# Editing a nanobody against a stress-response A/B barrel protein

The target is a stress-response A/B barrel domain-containing protein from Eubacteriales.

Target sequence: MQHCILVKWTPDAGDKDALAKEAEAIFAQAVADGVATALTIRRNVINRPNRYDLLIELTMAPDMLPAYDASEPHHRWKETFGARIQQKAIFDYE

Starting nanobody, numbered sequentially along the chain: DVQLVESGGGLVQPGGSLRLSCAASESIIRRYMLAWYRQGPGEQRELVAVISRKGYIDYADSVKGRFTISRDNAKNMVYLLMSNLRPEDTAVYYCNRVRNEPWGQGTQVTVSS

In silico complex, binder last:
């Protein structure tokens, strides 16, 4: 399963390249902890109103969602960036 | 492979309580997220409860509010306190890292009137 997190930053969140690198560093720990088997980070390249800024994609088994929810990178993600996220969407696919 | 050893299973009546124990090496306890899994008759193994190295916890929906995972780092133990047990909780219970590792023998829990 691919667990996809789409993120739109608040206007004052900071440099989007730096934010993407910080997100990558946090979610890399989910792979290192064995919660996920792969991580992909993608930046939005089309600057139009109905776009998100960042796509985070974690490869994991569906029954690993409780382990992901309890994971240190998930908690660090929420604590570090929660106030800087304007919009978030989750999309899970095979 | 470092083994994790489950114990504390038994026969219990519906509504009863039971505490399972998982003995692990110091290196396992300090380095990995640990989890309890269970496998009922004819069923696939399912995640029941998980605890991170820093103590973050989550549960499968079927056991929320009834089961409590905990750890004792001084004793190298992880516990599963099961309360308000139901016949559908009947399974072999396993302790493991969240990665796909070799499984131990497990401990049988039978909830029967």
């Amino acid at each position: 399963m691919q667990h996809c997190i789409l993120v739109k930053w608040t206007p004052d969140a900071g440099d989007k390249d730096a934010l993407a690198k910080e997100a990558e560093a946090i979610f890399a720990q989910a792979v290192a902890d064995g919660v996920a088997t792969a991580l992909t980070i993608r930046r939005n390249v089309i600057n139009r109103p109905n776009r998100y800024d960042l796509l985070i994609e974690l490869t994991m088994a569906p029954d690993m969602l409780p382990a992901y929810d309890a994971s240190e990178p998930h908690h660090r993600w929420k604590e570090t960036f929660g106030a800087r996220i304007q919009q978030k969407a989750i999309f899970d696919y095979e | 492979d470092v083994q994790l050893v489950e114990s504390g299973g038994g026969l219990v009546q519906p509504g009863g309580s039971l505490r399972l124990s998982c003995a692990a090496s110091e290196s396992i306890i300090r380095r990995y997220m640990l989890a309890w899994y269970r496998q009922g008759p004819g069923e696939q193994r399912e995640l029941v409860a998980v605890i991170s190295r820093k103590g973050y916890i989550d549960y499968a929906d079927s056991v929320k509010g009834r089961f409590t995972i905990s750890r004792d780092n001084a004793k190298n133990m992880v516990y599963l306190l099961m309360s308000n047990l139901r016949p559908e909780d009947t399974a072999v219970y396993y302790c493991n890292r969240v990665r796909n590792e070799p499984w131990g023998q497990g401990t049988q829990v039978t909830v029967s009137s």

All structures and outcomes here are computed rather than measured, so real binding may differ.

## Ser52→Phe and Asp58→Ile

Is the predicted effect of the binder edits Ser52→Phe and Asp58→Ile on affinity positive, negative, or null?

Negative. The starting design remains the parent sequence, meaning the best so far, from which each mutant is made. In its CDR2 loop, Ser52 rests against target Glu72, while Asp58 touches target Pro66 near the like-charged Asp69. The mutant cannot be placed reliably on the target. Both edits swap polar groups for greasy ones, and either could be responsible.

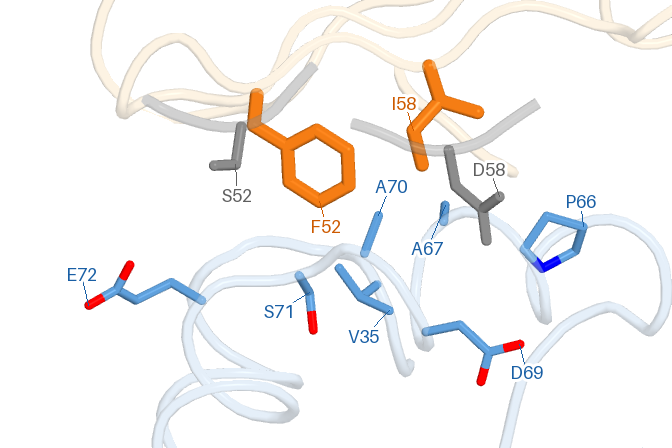
Ser52→Phe and Asp58→Ile near target Pro66, Asp69 and Glu72, with old side chains gray, new ones orange and target residues blue. Throughout, dashed lines are the polar contacts of just the one model drawn; the text follows the consensus of the predictions, so the two can differ.

## Val50→Ser and Tyr56→Asp

How is the computed favourability of binding affected by Val50→Ser and Tyr56→Asp?

It goes down, and no dependable complex emerges. In the parent's CDR2, Val50 meets target Ala67, and Tyr56 lies across target Ala70, Glu72 and His75. Small polar replacements probably cover this helical surface poorly, and aspartate brings negative charge toward Glu72.

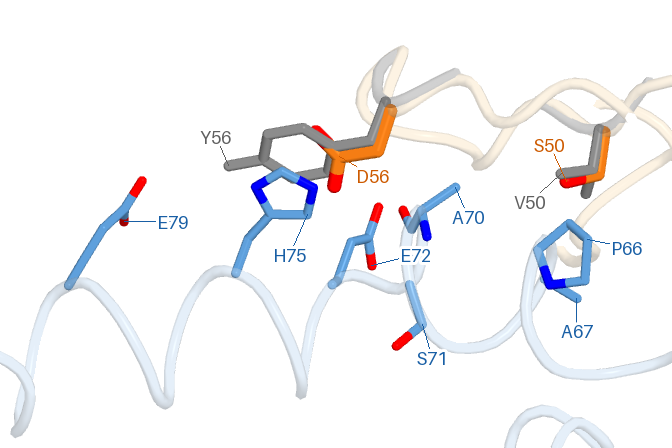
Val50→Ser and Tyr56→Asp laid onto the parent's pose, near target Ala67, Ala70, Glu72 and His75.

## Met33→Tyr and Ile57→Thr

Is the mutant with Met33→Tyr and Ile57→Thr expected to outperform the parent sequence at binding?

Yes, by a wide margin, and both edits carry forward. In CDR1, Met33 touches target Ala67, Ala70 and Ser71. Tyrosine instead sits against target Asp33, Val35 and Ser71, hydrogen bonding to that aspartate and to the backbone of Glu72. Binder Val50 also gains contact with target Pro66. CDR2 position 57 only grazes target Ala70 before and after, so tyrosine's mix of packing and polar bonds is the likelier cause, though the edits are not tested separately.

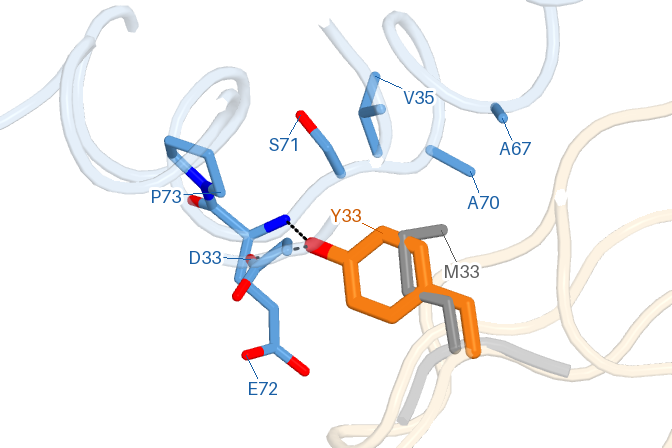
Met33→Tyr among target Asp33, Val35, Ser71 and Glu72.

## Tyr56→Phe and Asp58→Glu

Is the mutant with Tyr56→Phe and Asp58→Glu predicted to be an improvement on the parent sequence?

No, it is roughly equal, and neither edit is kept. Phenylalanine preserves the contacts with target Ala70, Glu72 and His75, suggesting that the ring matters more than the hydroxyl. Glutamate touches target Pro66, Asp69 and Ala70 as aspartate does, but without the close approach of like charges. Binder Val50 loses touch with target Pro66.

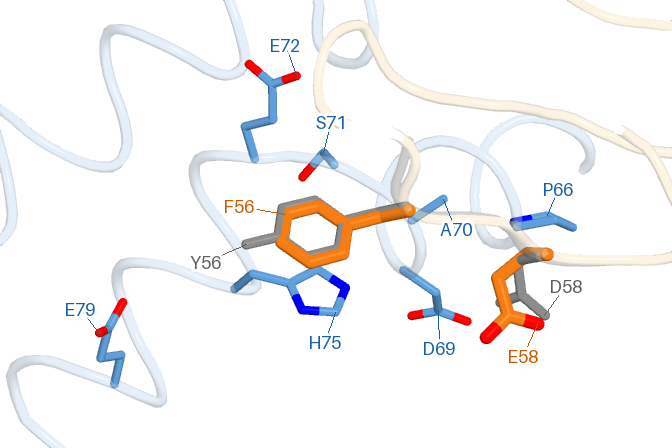
Tyr56→Phe and Asp58→Glu beside target Pro66, Asp69, Ala70, Glu72 and His75.

## Tyr33→Arg and Arg99→Leu

Do Tyr33→Arg and Arg99→Leu have a positive, negative, or null effect on modelled affinity?

Strongly negative. The edits remove the tyrosine that bonds to target Asp33 and Glu72, along with a CDR3 arginine resting on target Met64. Although a new arginine might seem suited to those acidic neighbours, the mutant finds no convincing position on the target.

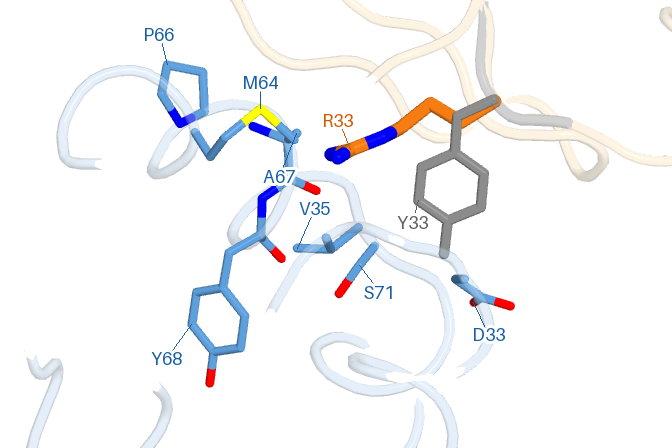
Tyr33→Arg laid onto the parent's pose, near target Asp33, Val35 and Ser71.

## Tyr59→Arg

How does Tyr59→Arg affect the predicted favourability of binding?

It goes up, and Arg59 joins the parent sequence. Both side chains at this CDR2 position merely brush target Pro66, so the contacts do not explain the gain. One possibility is that added positive charge suits a site lined by target Asp63, Asp69 and Glu72.

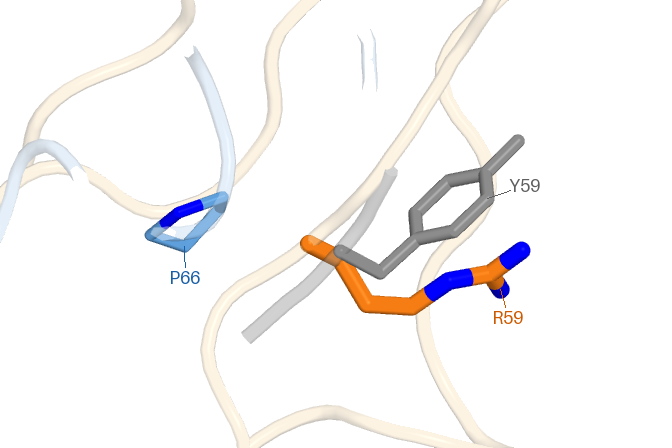
Tyr59→Arg beside target Pro66.

## Tyr33→Leu and Asp58→Glu

Does the mutant with Tyr33→Leu and Asp58→Glu outperform the parent sequence in modelled binding?

No, it underperforms badly. Leucine retains only the contact with target Ser71, giving up Val35 and the hydrogen bonds to target Asp33 and Glu72. Binder Glu58 reaches target Pro66, Asp69 and Ala70, and binder Tyr56 gains a hydrogen bond to target Glu79, without making up the loss. Since Asp58→Glu appears in an earlier neutral pair, the missing tyrosine is the likelier cause.

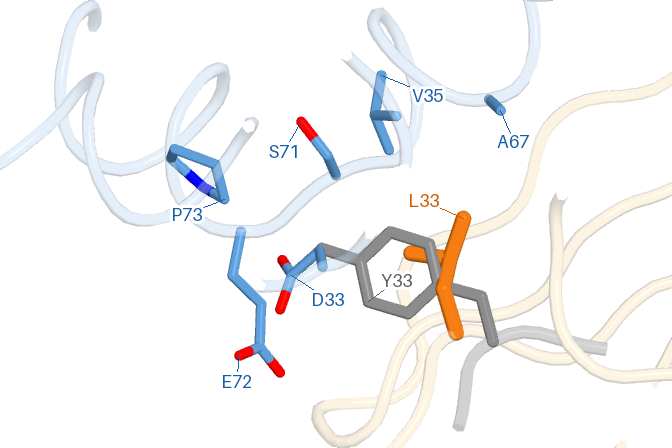
Tyr33→Leu with target Asp33, Val35, Ser71 and Glu72.

## Val50→Phe

Is the Val50→Phe mutant predicted to improve on the parent sequence?

No, it is a large step backward. Valine fits against target Pro66 and Ala67, whereas phenylalanine yields no trustworthy complex. Both are hydrophobic, so size is the probable difficulty: the target helix seems to leave no room here for a ring.

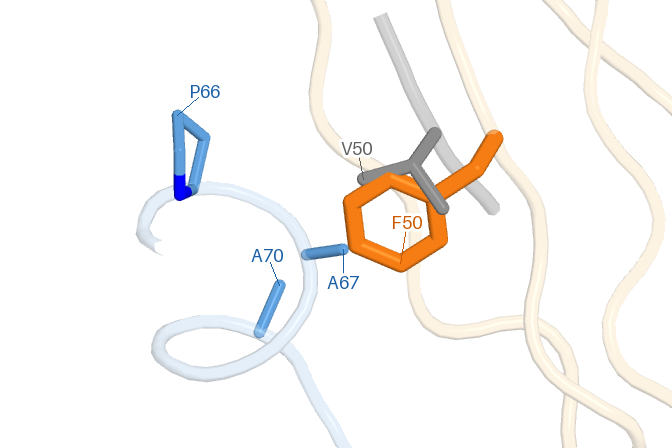
Val50→Phe facing target Pro66, Ala67 and Ala70.

## Tyr56→Val

Is the expected effect of Tyr56→Val on affinity positive, negative, or null?

Negative, and large. Valine still touches target Ala70 and His75 but no longer reaches Glu72, which also loses its hydrogen bonds with binder Ser52 and the Arg53 backbone. The binder's framework residues Tyr37 and Leu47 pick up target Met64, without compensating. The ring may help hold CDR2 around the glutamate.

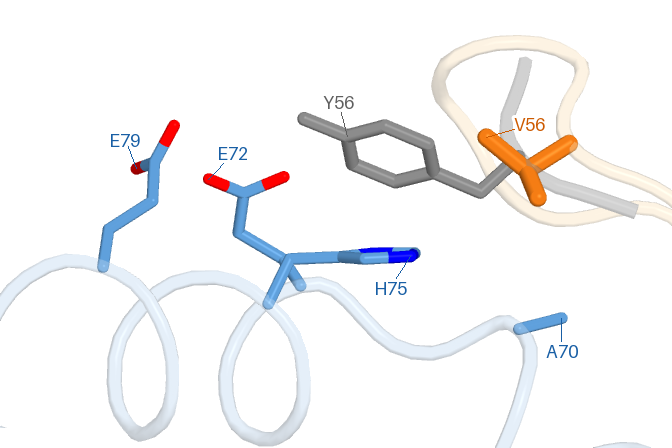
Tyr56→Val near target Ala70, Glu72 and His75.

## Tyr33→Ile and Asp58→Ser

What happens to the computed favourability of binding with Tyr33→Ile and Asp58→Ser?

It falls sharply, and the binder's placement becomes uncertain. Isoleucine's side chain cannot reproduce tyrosine's hydrogen bonds to target Asp33 and Glu72. Serine removes a negative charge near target Asp69, but any benefit is outweighed in this pair.

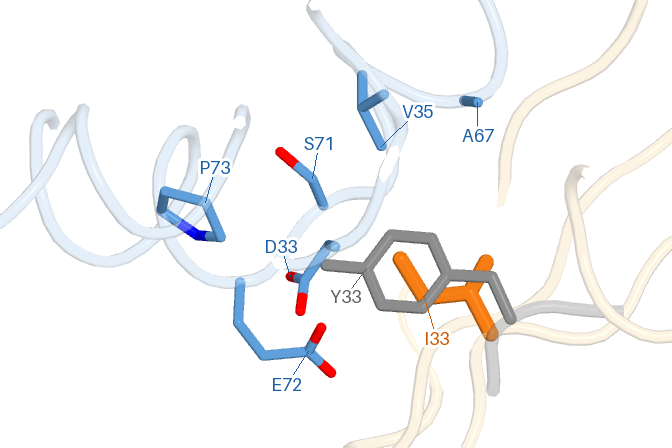
Tyr33→Ile with target Asp33, Val35, Ser71 and Glu72.

## Ser52→Ala and Arg59→Lys

Is the mutant with Ser52→Ala and Arg59→Lys predicted to outperform the parent sequence at binding?

No, it underperforms. Serine's hydroxyl hydrogen bonds to target Glu72, while alanine only skims that residue and Ala70. Lysine keeps arginine's charge and its faint contact with target Pro66, so the lost hydroxyl is the more plausible cause. A new hydrogen bond from binder Arg99 to the backbone of target Gly34 is not enough to offset the loss.

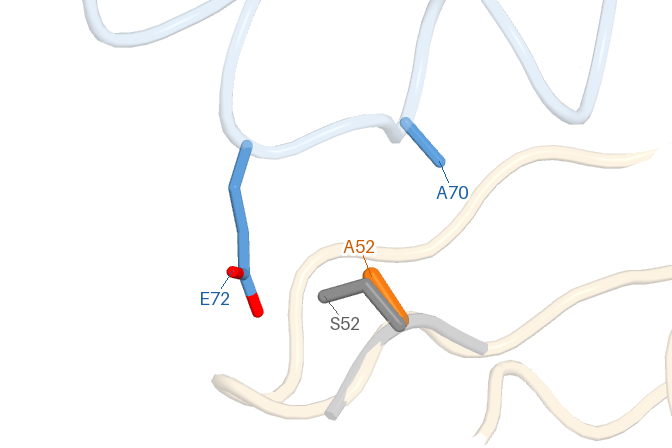
Ser52→Ala beside target Ala70 and Glu72.

## Ser52→Asn

Would Ser52→Asn be a predicted improvement on the parent sequence?

No, a step backward. Asparagine hydrogen bonds to the backbone of target Ala70 instead of to Glu72. The backbones of binder Arg53 and Lys54 also release that glutamate, and binder Tyr56 leaves target Ala70. The longer side chain appears to gain its bond at the expense of the surrounding network.

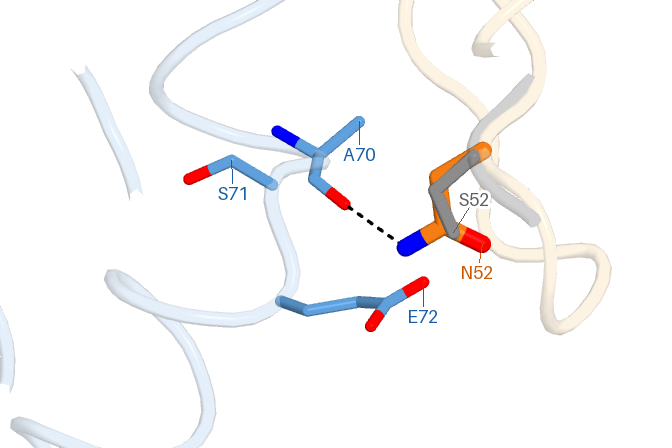
Ser52→Asn beside target Ala70, Ser71 and Glu72.

## Ser52→Asp

Is the effect of Ser52→Asp on computed affinity positive, negative, or null?

Very negative, with no reliable bound arrangement. Serine can donate a hydrogen bond to target Glu72. Aspartate normally cannot, and it would set one carboxylate beside another, making repulsion a likely explanation.

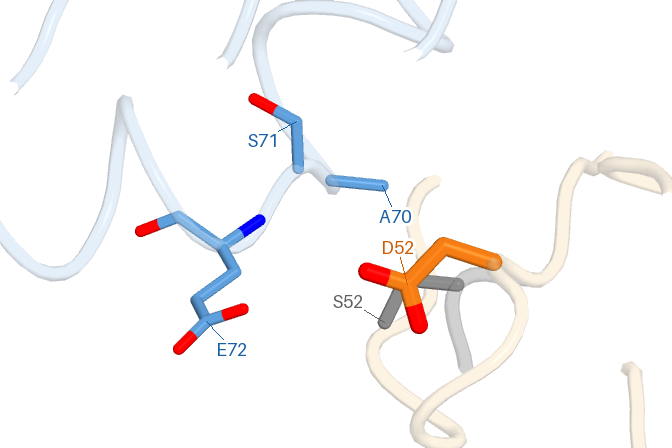
Ser52→Asp near target Ala70, Ser71 and Glu72.

## Tyr56→Ser

How is the modelled favourability of binding affected by Tyr56→Ser?

It drops steeply. Serine touches target Ala70 but misses Glu72 and His75, and binder Ser52 and Arg53 lose their packing against the glutamate. As with valine, binder Tyr37 and Leu47 gain target Met64. A small polar residue seems no more able to replace the ring than a small hydrophobic one.

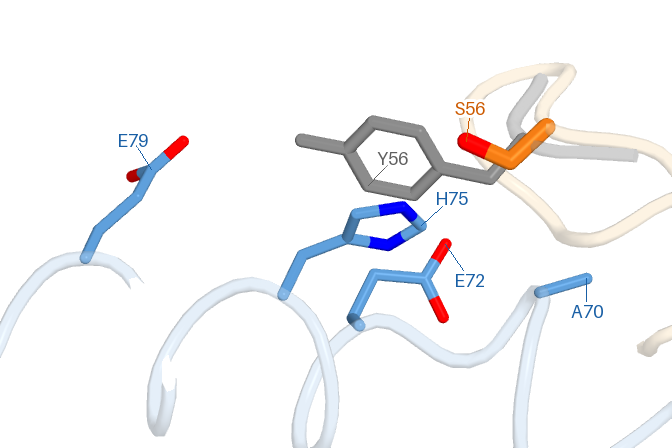
Tyr56→Ser near target Ala70, Glu72 and His75.

## Tyr56→Gln and Arg99→Leu

Does the mutant with Tyr56→Gln and Arg99→Leu outperform the parent sequence in predicted binding?

No, it falls far short. Glutamine hydrogen bonds to target His75 but gives up Ala70 and Glu72, and binder Ser52 and the Arg53 backbone lose their bonds to the glutamate. Leucine touches target Gly34, as arginine does in the current parent, which points again to the missing ring.

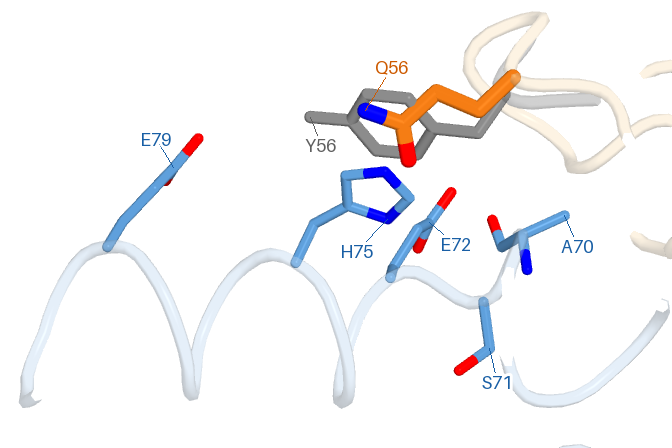
Tyr56→Gln with target Ala70, Glu72, His75 and Glu79.

## Tyr33→Val and Arg59→Leu

Are Tyr33→Val and Arg59→Leu together expected to improve on the parent sequence?

No, they are a major setback, leaving no credible complex. Valine is short and has no hydroxyl for the bonds to target Asp33 and Glu72. Leucine removes the previously helpful arginine near target Pro66, so both edits may contribute.

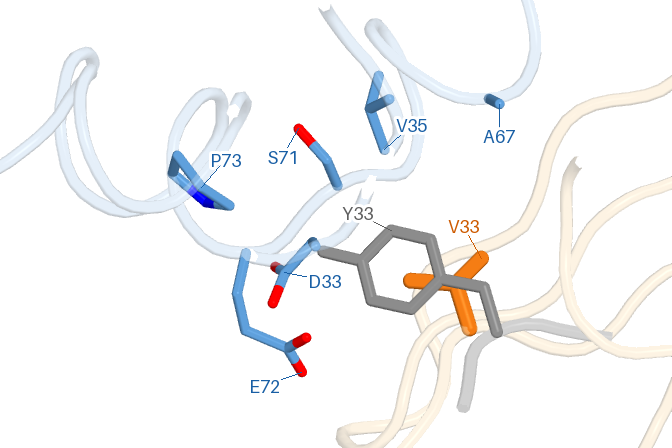
Tyr33→Val among target Asp33, Val35, Ser71 and Glu72.

## Val50→Ala and Arg99→Ser

Is the predicted effect of Val50→Ala and Arg99→Ser on affinity positive, negative, or null?

Positive, and both edits enter the parent sequence. Alanine keeps contact with target Ala67 while letting go of Pro66. Where arginine simply leans on target Gly34, serine hydrogen bonds to that loop residue's backbone. Binder Asp58 gains packing against target Asp69 and Ala70, and binder Val98 against target Val35. Smaller side chains may let the surfaces settle together, although neither edit can be credited alone.

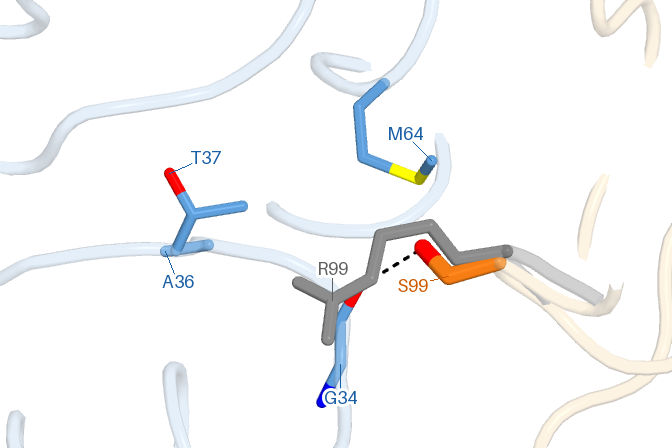
Arg99→Ser near target Gly34, Ala36, Thr37 and Met64.

## Lys54→Tyr and Thr57→Tyr

How do Lys54→Tyr and Thr57→Tyr affect the expected favourability of binding?

It goes down. CDR2 position 54 keeps its backbone hydrogen bond and packing with target Glu72, and position 57 still hardly meets target Ala70. Elsewhere, binder Asp58 loses target Ala70, and binder Val98 loses target Val35 and Met64. The local contacts do not explain the decline, though losing a positive charge near the glutamate could matter.

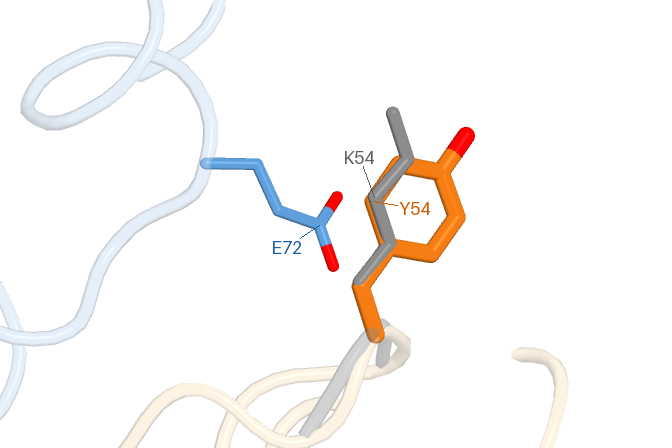
Lys54→Tyr beside target Glu72.

## Ala50→Met

Is the Ala50→Met mutant predicted to outperform the parent sequence at binding?

No, it does far worse. Alanine tucks against target Ala67, but with methionine the binder has no well-defined placement. Together with the phenylalanine result, this suggests a space too tight for a large side chain, even a flexible one.

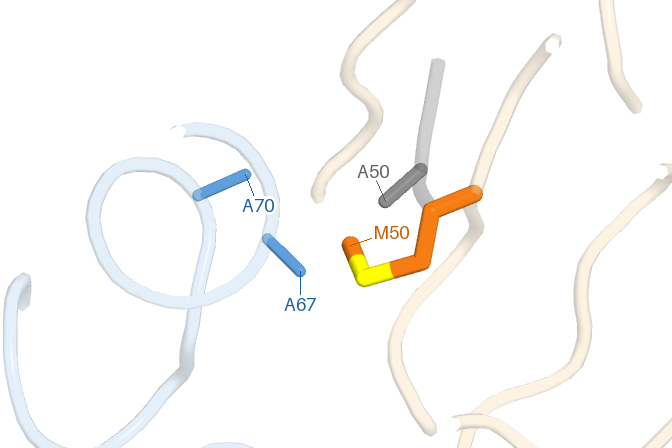
Ala50→Met facing target Ala67 and Ala70.

## Met33→Tyr, Val50→Ala, Ile57→Thr, Tyr59→Arg and Arg99→Ser together

The best design overall is the one reached with Val50→Ala and Arg99→Ser, which carries all five retained edits. It is predicted to bind far better than the starting nanobody, and its interface is modelled with confidence.

Final sequence: DVQLVESGGGLVQPGGSLRLSCAASESIIRRYYLAWYRQGPGEQRELVAAISRKGYTDRADSVKGRFTISRDNAKNMVYLLMSNLRPEDTAVYYCNRVSNEPWGQGTQVTVSS

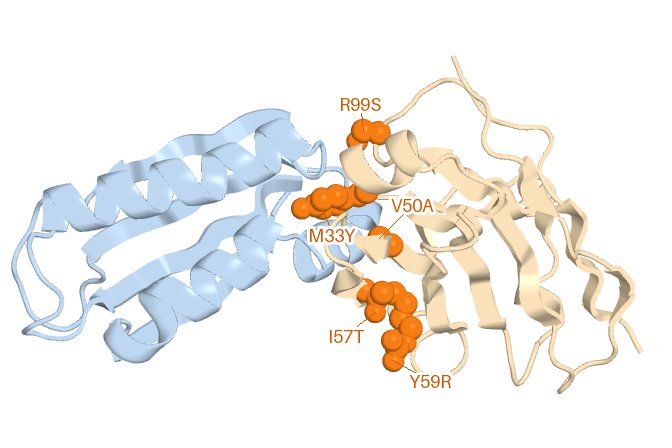
The whole final complex, with the target pale blue, the binder pale orange and side chains that differ from the start as orange spheres.

## What does this target want from a binder?

The predictions favour two aromatic anchors on the binder. At position 33 they favour tyrosine, which packs against target Val35 and Ser71 while hydrogen bonding to target Asp33 and the Glu72 backbone. Mutants with arginine, leucine, isoleucine or valine there all fare far worse, though each carries a second edit. At position 56 they favour a ring spanning target Ala70, Glu72 and His75. Tyrosine serves, and apparently phenylalanine too, whereas every non-aromatic mutant loses ground.

Target Glu72 is the centre of the polar network. Binder position 52 does best with serine, a small hydrogen bond donor, supported by the backbones of Arg53 and Lys54. Binder Arg53, never edited, also forms salt bridges with target Asp33 and Glu72.

Binder position 50 suits a small nonpolar residue, alanine or valine, against target Ala67. Toward the edges, the predictions favour Arg59, for reasons the contacts leave open, and Ser99 in combination with Ala50.

They disfavour bulk at binder position 50, a larger or acidic residue at 52, and the loss of either aromatic anchor. In these models, new contacts elsewhere do not make up for breaking the hydrogen bonds to target Glu72.